Substitutions in a helical minibinder against Immunity protein 21

The starting design is a 65-residue, arginine-rich minibinder whose two helices lie against a largely acidic, loop-rich face of Immunity protein 21 from Streptosporangiales. All structures and binding outcomes here are computed predictions, with no experimental measurement behind them.

Target sequence, possibly a single domain of the protein: MSVERGSGGRMKWIETAGGPFVLVNLDDVPLWRGCEGDYQQACEVDEITGLVSFGDPERQRIALVFGDEPLSTAYLTEHQAFVQWLYADSEEELIEMVDSQISLAVWECGPSVEIRGAAILFDAAIPGMELASDDFLEIRLRAGSYRVRTADIEPGGREAARVHQLVLNE

Starting binder: RERRLRRKLFRALRRFRRVFRKLEEAIRNGDSERKQKRYIRVLEFLADRIERLIEEIEREERRRR

In silico complex, binder last:
């Protein structure tokens, strides 16, 4: 049974089995085959982020892949950003650090992807038709083209996070 | 070409080890059968991928003769 976090507003965190995450527009999710097909190309992404094509040959769909580092991941709505846990003593300390330091981050630019409103992030190994409610993070954004940018935020203290931020292209 | 294949093989082996450890932990913790089956499915995928990469490397070595 999926459980809401305890009192105090803890965030929802997801993990992979050990490979990459994938971000897929919600209406494309049933086409994602996971280990039955699309996982191989997701695993071929060598960069921190990359794009893969899937779905019908005549109507290719695009997914955004976050590399194969097995990091616990959550979504920060206020920043339109996924936060990956590198190290911290607690969620509260990690998120407080990200909130205070994200404006100073040194970004690595990644590809652009179309977001058509709702999209979900999940373990690329899982077929979309097999996802349960606790398997994914849902995001909702204005429809448009977004570039992803990535930063490791490590101010030298007791916390560090990798952040993937979606920025609307103008 | 062969160097790129060997790098892919190393990565697949590392992922296999990582997923195997997650399965061991899931069994030890009594995680759901669904979760355990997902790890097993990923291990099967990686085993197949490792085998194919080894075959490709052997083919490439033979071509260099």
């Amino acid at each position: 049974m999926s459980v809401e976090r305890g009192s105090g507003g803890r965030m929802k965190w997801i993990e992979t089995a050990g490979g990459p995450f994938v971000l897929v527009n919600l209406d494309d999710v049933p086409l994602w085959r996971g280990c039955e097909g699309d996982y191989q190309q997701a695993c071929e992404v060598d960069e921190i982020t990359g794009l893969v094509s899937f779905g019908d040959p005549e109507r290719q769909r695009i997914a955004l892949v976050f590399g194969d580092e097995p990091l616990s991941t959550a979504y920060l709505t206020e920043h339109q950003a996924f936060v990956q846990w590198l190290y911290a003593d607690s969620e509260e300390e990690l998120i407080e650090m990200v909130d205070s330091q994200i404006s100073l981050a040194v970004w690595e630019c990644g590809p652009s992807v179309e977001i058509r409103g709702a999209a979900i992030l999940f373990d690329a190994a899982i077929p979309g038709m097999e996802l349960a409610s606790d398997d994914f993070l849902e995001i909702r954004l204005r429809a448009g083209s977004y570039r992803v940018r990535t930063a490791d935020i490590e101010p030298g203290g007791r916390e560090a996070a990798r952040v993937h931020q979606l920025v609307l292209n103008e | 070409r062969e160097r790129r294949l060997r790098r892919k093989l190393f990565r697949a082996l590392r992922r296999f080890r990582r997923v195997f450890r997650k399965l061991e932990e899931a069994i030890r913790n009594g995680d759901s059968e669904r979760k355990q089956k997902r790890y097993i499915r990923v291990l099967e995928f990686l085993a197949d991928r490792i085998e194919r990469l080894i075959e490709e490397i052997e083919r490439e070595e033979r071509r260099r003769r």

On binder helix 1, K8, R11, R14, R15 and K22 form salt bridges with the target's E44, D46, D68 and E15, while R18 rests on the target's G18 and P70. On helix 2, R34, R38, R41 and R49 pair with the target's D135, E130 and E44, and F45 lies across its C35, Y39 and Q40. Each mutant is compared with the parent sequence, meaning the best design up to that point.

Mutant 1. Should R49F be made, predicted recognition of the target improves. The arginine on helix 2 forms a salt bridge with target E44, whereas the phenylalanine lies against target Q40, which also gains a hydrogen bond from binder R52. The salt bridge seems dispensable, though the gain could come from the ring, the removal of arginine or the new bond. R49F joins the parent sequence.

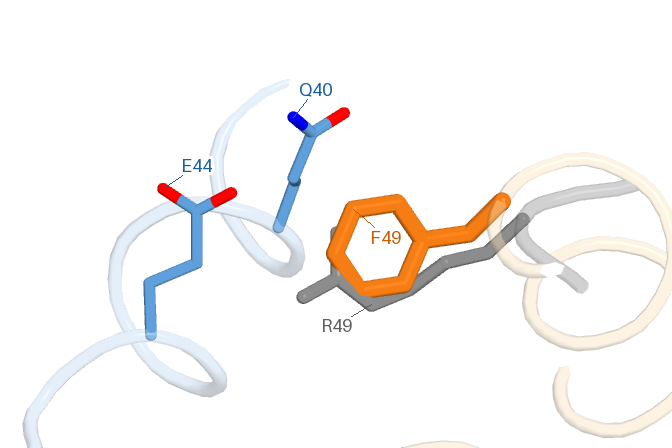
R49F beside target Q40 and E44, with the old side chain gray, the new one orange and target residues blue. Each close-up shows one of several predicted models, with close polar atoms joined by dashes; the text goes by what most predictions agree on, which may be fewer bonds.

Mutant 2. The I27L variant is modelled to bind about as tightly as the parent sequence. Neither side chain at this helix 1 position keeps in contact with the target. Binder R14 loses its salt bridge to target D68 and binder K22 its hydrogen bond to the target's T16 backbone, at no evident cost. I27 stays.

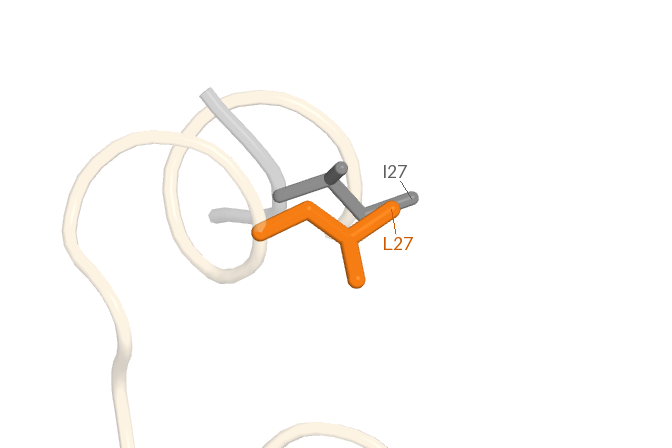
I27L, with no target residue near enough to draw.

Mutant 3. Applied to this binder, R41S is predicted to be highly detrimental. The arginine reaches from helix 2 to a salt bridge with target E130, while the short, neutral serine only grazes target C35. Helix 1 also loses polar contacts with the target's E44, C43 and G18, suggesting that R41 helps seat the whole binder. R41 is kept.

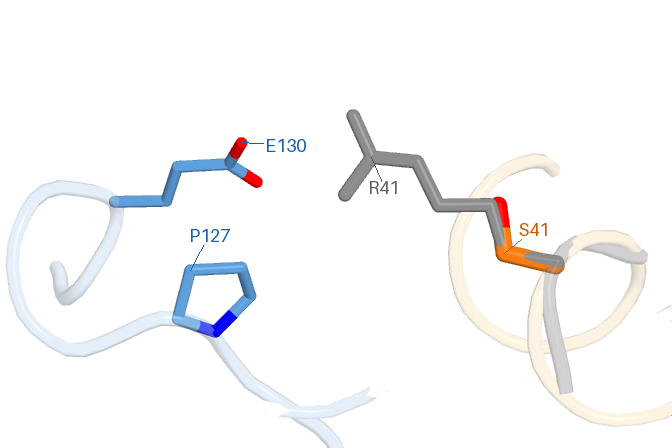
R41S with target P127 and E130.

Mutant 4. When you put F49T into the binder, predicted affinity holds roughly level. Threonine gives up the ring's packing on target Q40, and the contacts of binder K8 with target E44 and binder V42 with target C35 lapse too. The ring alone therefore seems unlikely to explain the gain in mutant 1. The parent sequence retains F49.

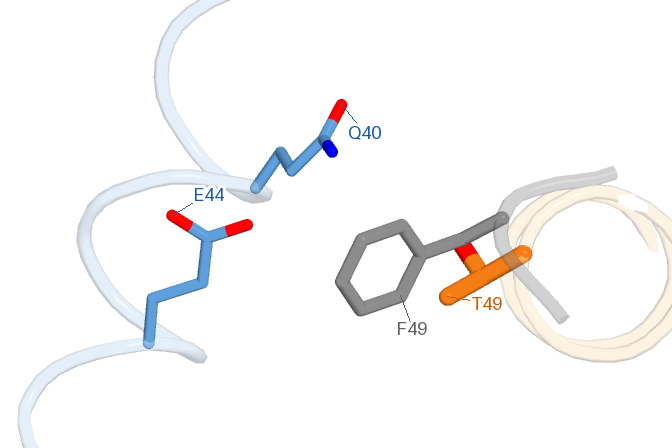
F49T with target Q40 and E44.

Mutant 5. With R38L, recognition of the target is expected to improve. This helix 2 arginine leans on target I126, hydrogen-bonds to the E130 backbone and pairs with D135. Leucine drops the polar links but nestles against target A17 and I126. A nonpolar side chain probably suits those neighbours better, especially as binder R34 already engages D135. R38L is carried forward.

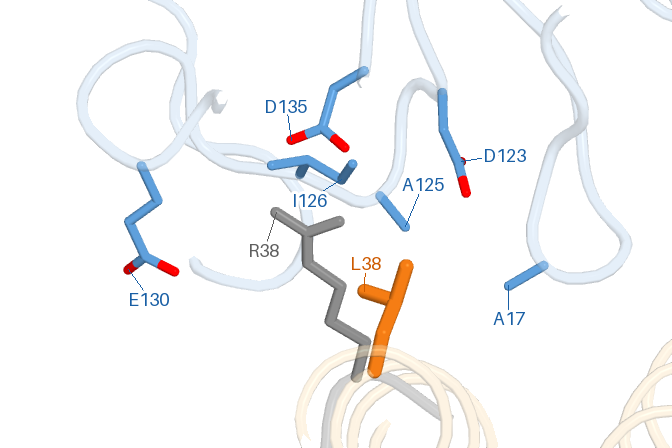
R38L among target A17, D123, A125, I126, E130 and D135.

Mutant 6. The R34I variant is predicted to bind far less tightly than the parent sequence. Near the start of helix 2, R34 hydrogen-bonds to the target's E130 backbone and forms a salt bridge with D135. Isoleucine can do neither, and binder L38 also slips off target A17. With position 38 now neutral, this loop likely depends on R34 for a positive partner, and R34 stays.

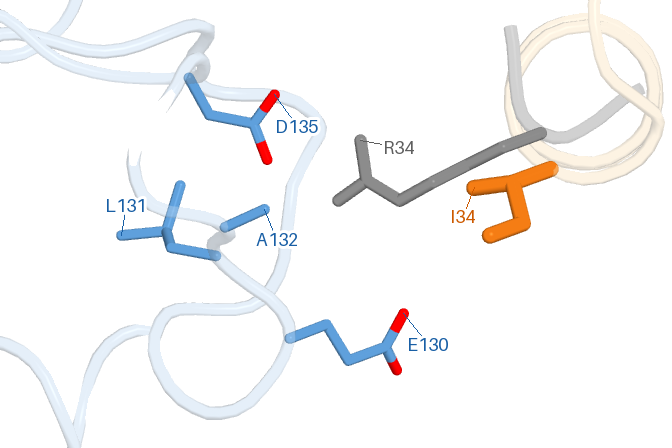
R34I with target E130, L131, A132 and D135.

Mutant 7. In the model, R11G is detrimental to binding. From helix 1, the arginine donates hydrogen bonds to the backbone of target C43 and V45 and pairs with D46. Glycine has no side chain to offer, which probably explains the loss, and it may also loosen the helix. The substitution is dropped.

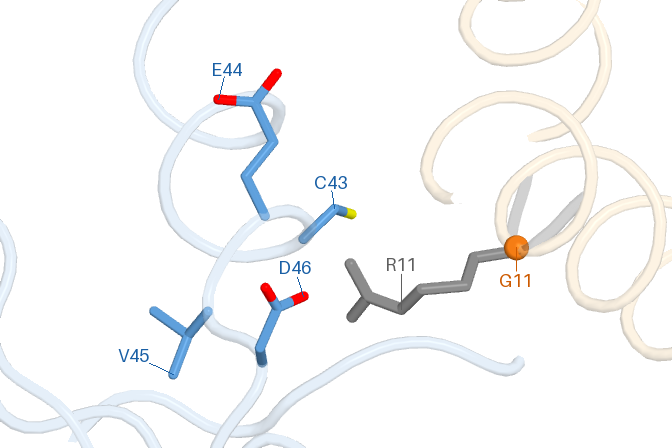
R11G with target C43, E44, V45 and D46.

Mutant 8. Put F45L into the binder and computed affinity falls sharply. The ring covers target Y39 and Q40, while leucine settles on C35 instead. Binder L38 shifts from target A17 and I126 to A125, and binder R34 loses its backbone hydrogen bond to target E130. The broad ring apparently positions helix 2 in a way that a smaller hydrophobe cannot, and F45 remains.

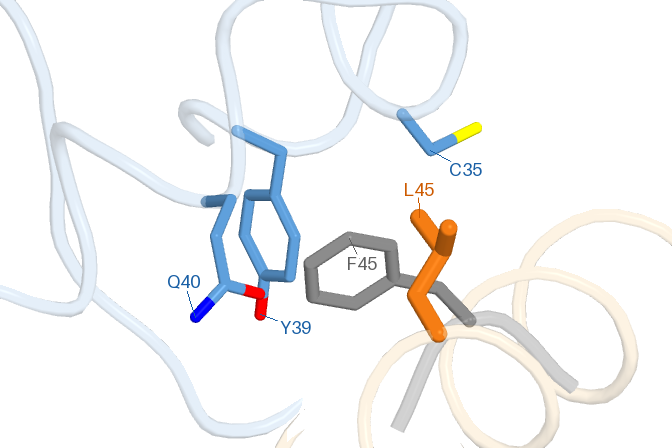
F45L with target C35, Y39 and Q40.

Mutant 9. Should R18V+R41A+R52Q+R64S be made, predicted recognition deteriorates. V18 loses the arginine's hydrogen bond to target G18 and its packing on P70, and A41 gives up salt bridges to target E36 and E130. Q52 only brushes target Q40, and position 64 is off the interface either way. Mutant 3 makes R41A a plausible culprit, but nothing here isolates it. None of the four is kept.

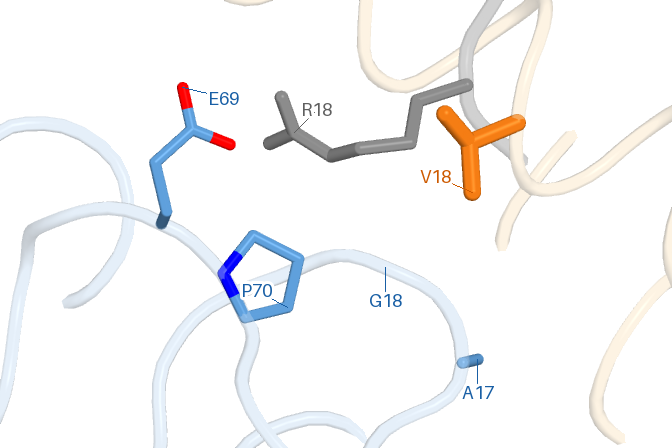
R18V with target A17, G18, E69 and P70.

Mutant 10. The K22V variant is computed to bind much more weakly than the parent sequence. The helix 1 lysine stretches over target A17 and G18 to a salt bridge with E15, whereas valine scarcely reaches A17. New packing by binder V19 and R41 does not compensate. Length and charge probably both matter, and K22 stays.

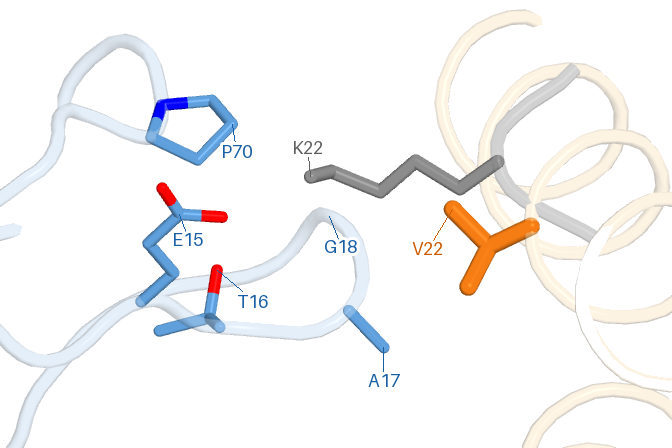
K22V with target E15, T16, A17, G18 and P70.

Mutant 11. R11Y is predicted to be detrimental to binding the target. Tyrosine loses the arginine's links to target C43, V45 and D46 and only skims D68, although binder R14 picks up a salt bridge to target E69. Taken with R11G, this suggests that the site needs arginine's charge and hydrogen-bond donors more than bulk. R11 is retained.

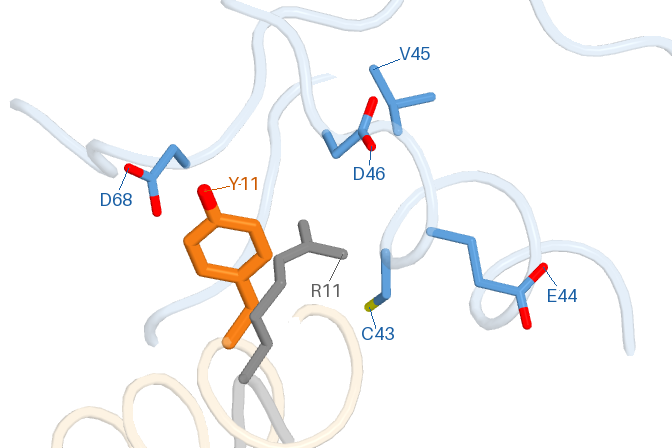
R11Y with target C43, E44, V45, D46 and D68.

Mutant 12. When you introduce F49I, modelled affinity falls. In the current parent sequence the ring spans target Q40 and E44, and isoleucine keeps only Q40. Yet threonine lost its packing altogether without a penalty, albeit before R38L, so the contacts do not fully explain this result. F49 stays.

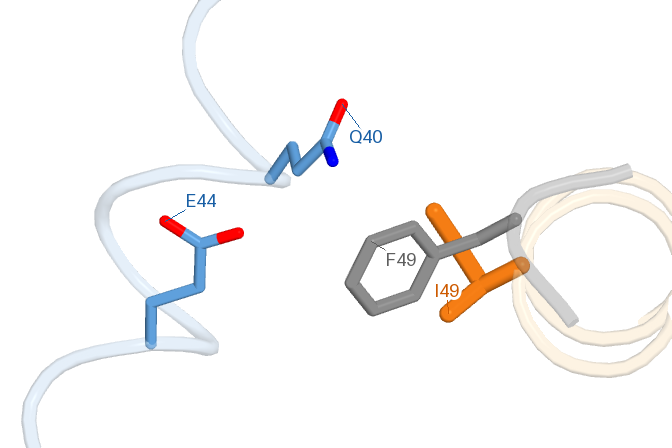
F49I with target Q40 and E44.

Mutant 13. Should R18H be made, recognition is expected to deteriorate. Histidine still rests on target G18 and P70 but lacks the hydrogen bond to the G18 backbone. Losing that bond or the charge may matter in this parent sequence, or a rigid ring may simply sit poorly against the loop. The substitution is not kept.

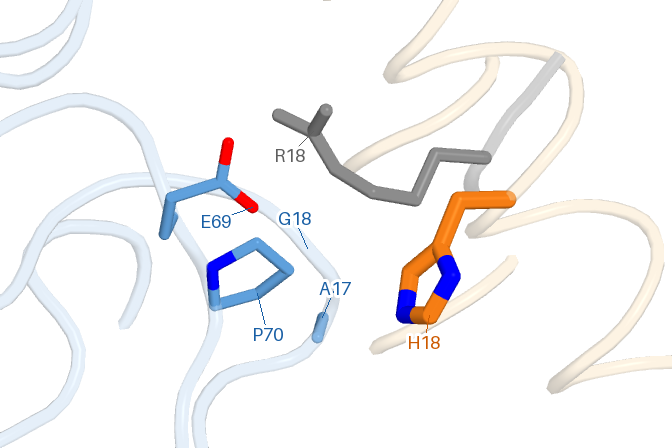
R18H with target A17, G18, E69 and P70.

Mutant 14. The R14K+R18Q+R34Y+F45Q variant is predicted to bind far less tightly than the parent sequence. K14 gains a salt bridge to target E69, while Q18 barely meets the loop that arginine gripped. Y34 hydrogen-bonds to target E130 but abandons D135, and Q45 leaves target Y39 and Q40 for C35. The result fits the earlier losses at positions 34 and 45, though the blame cannot be divided. All four are discarded.

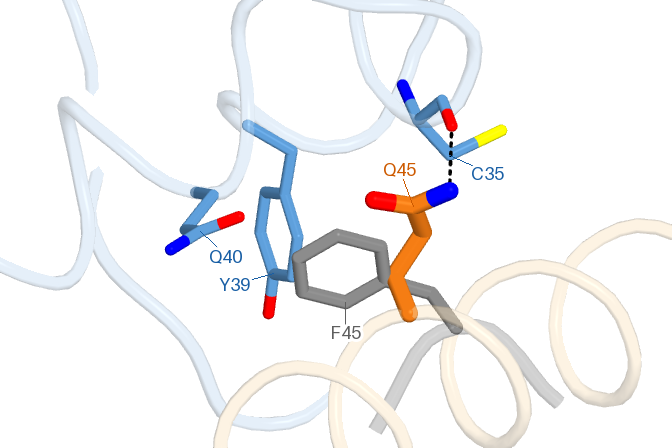
F45Q with target C35, Y39 and Q40.

Mutant 15. Applied to this binder, L46F is predicted to be beneficial. The helix 2 leucine has no lasting contact with the target, but phenylalanine reaches target Y39 and C43, likely covering nonpolar surface that was left unused. Binder V42 takes over from L38 on target A17, and binder K22 regains its hydrogen bond to target T16. L46F enters the parent sequence.

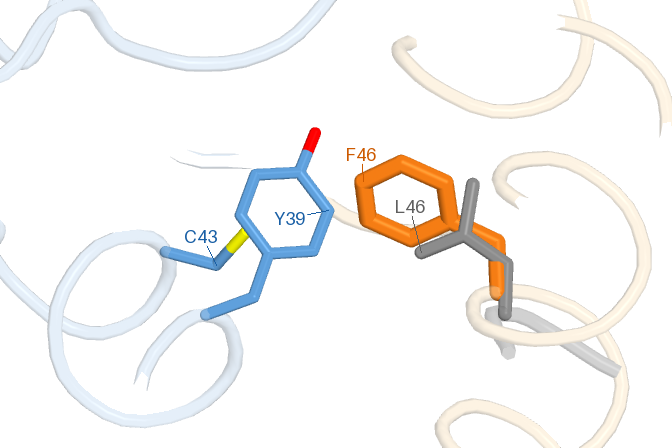
L46F with target Y39 and C43.

Mutant 16. With S32P in the binder, predicted affinity is essentially unchanged. Position 32 lies in the loop between the helices, where neither residue engages the target. The turn appears to tolerate proline without profiting from it, so S32 stays.

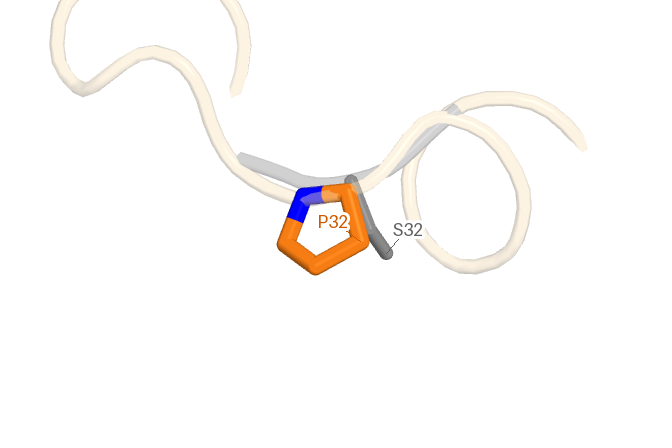
S32P, with no target residue in drawing range.

Mutant 17. Should K8L+R18T+V19A+R52Q be made, computed recognition improves. L8 still packs on target E44 without the salt bridge, and binder R4 and R7 now pair with target D46. T18 sits on target G18, giving up the arginine's hydrogen bond there and its contacts with E69 and P70. A19 withdraws from target G18, and Q52 preserves the hydrogen bond to target Q40. Smaller side chains may let helix 1 settle differently, but no single substitution can be credited. All four are kept.

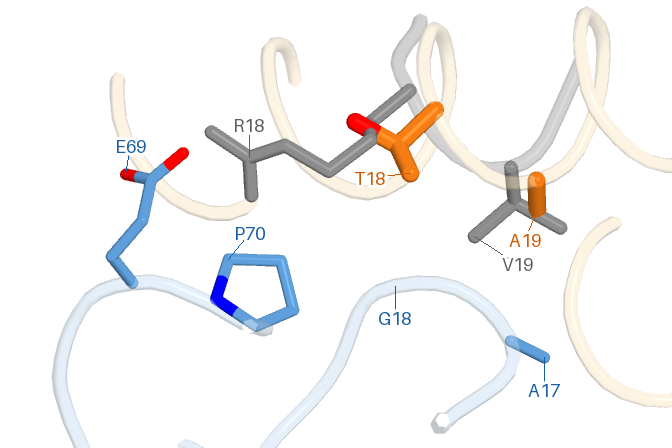
R18T+V19A with target A17, G18, E69 and P70.

The best design overall is mutant 17, which carries K8L+R18T+V19A+R38L+L46F+R49F+R52Q. It is predicted to bind far better than the starting design, with a confidently modelled interface.

Final binder: RERRLRRLLFRALRRFRTAFRKLEEAIRNGDSERKQKLYIRVLEFFADFIEQLIEEIEREERRRR

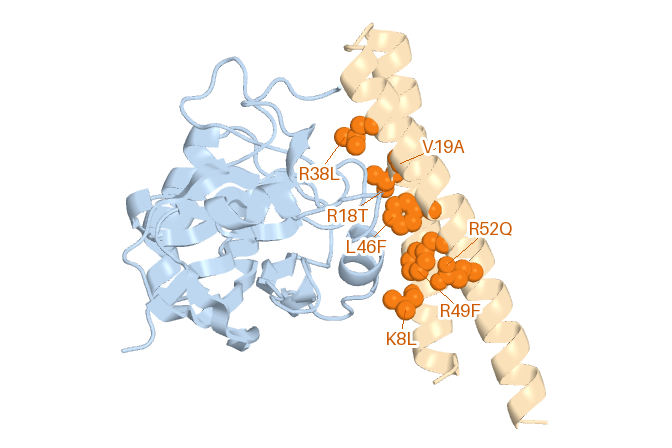
The whole final complex, with the target pale blue, the binder pale orange and side chains that differ from the start as orange spheres.

The predictions favor a nonpolar centre on helix 2, surrounded by long, positively charged side chains. Binder F45 and F46 supply aromatic rings for the target's Y39, Q40 and C43, and leucine is preferred to arginine at position 38, beside target I126. Phenylalanine also serves at 49, although threonine did about as well in an earlier parent sequence. The charged anchors are binder R11 for target D46 and the nearby backbone, K22 for target E15, R34 for target D135, and R41 for target E36 and E130.

The models argue against replacing those anchors with short or neutral residues, shrinking F45, or placing isoleucine at 49 or histidine at 18. They do not reward every salt bridge, since those from positions 38 and 49 are traded away with a predicted gain, as are those from 8 and 18 within a combined change. The substitutions tried away from the interface, at 27 and 32, make little predicted difference.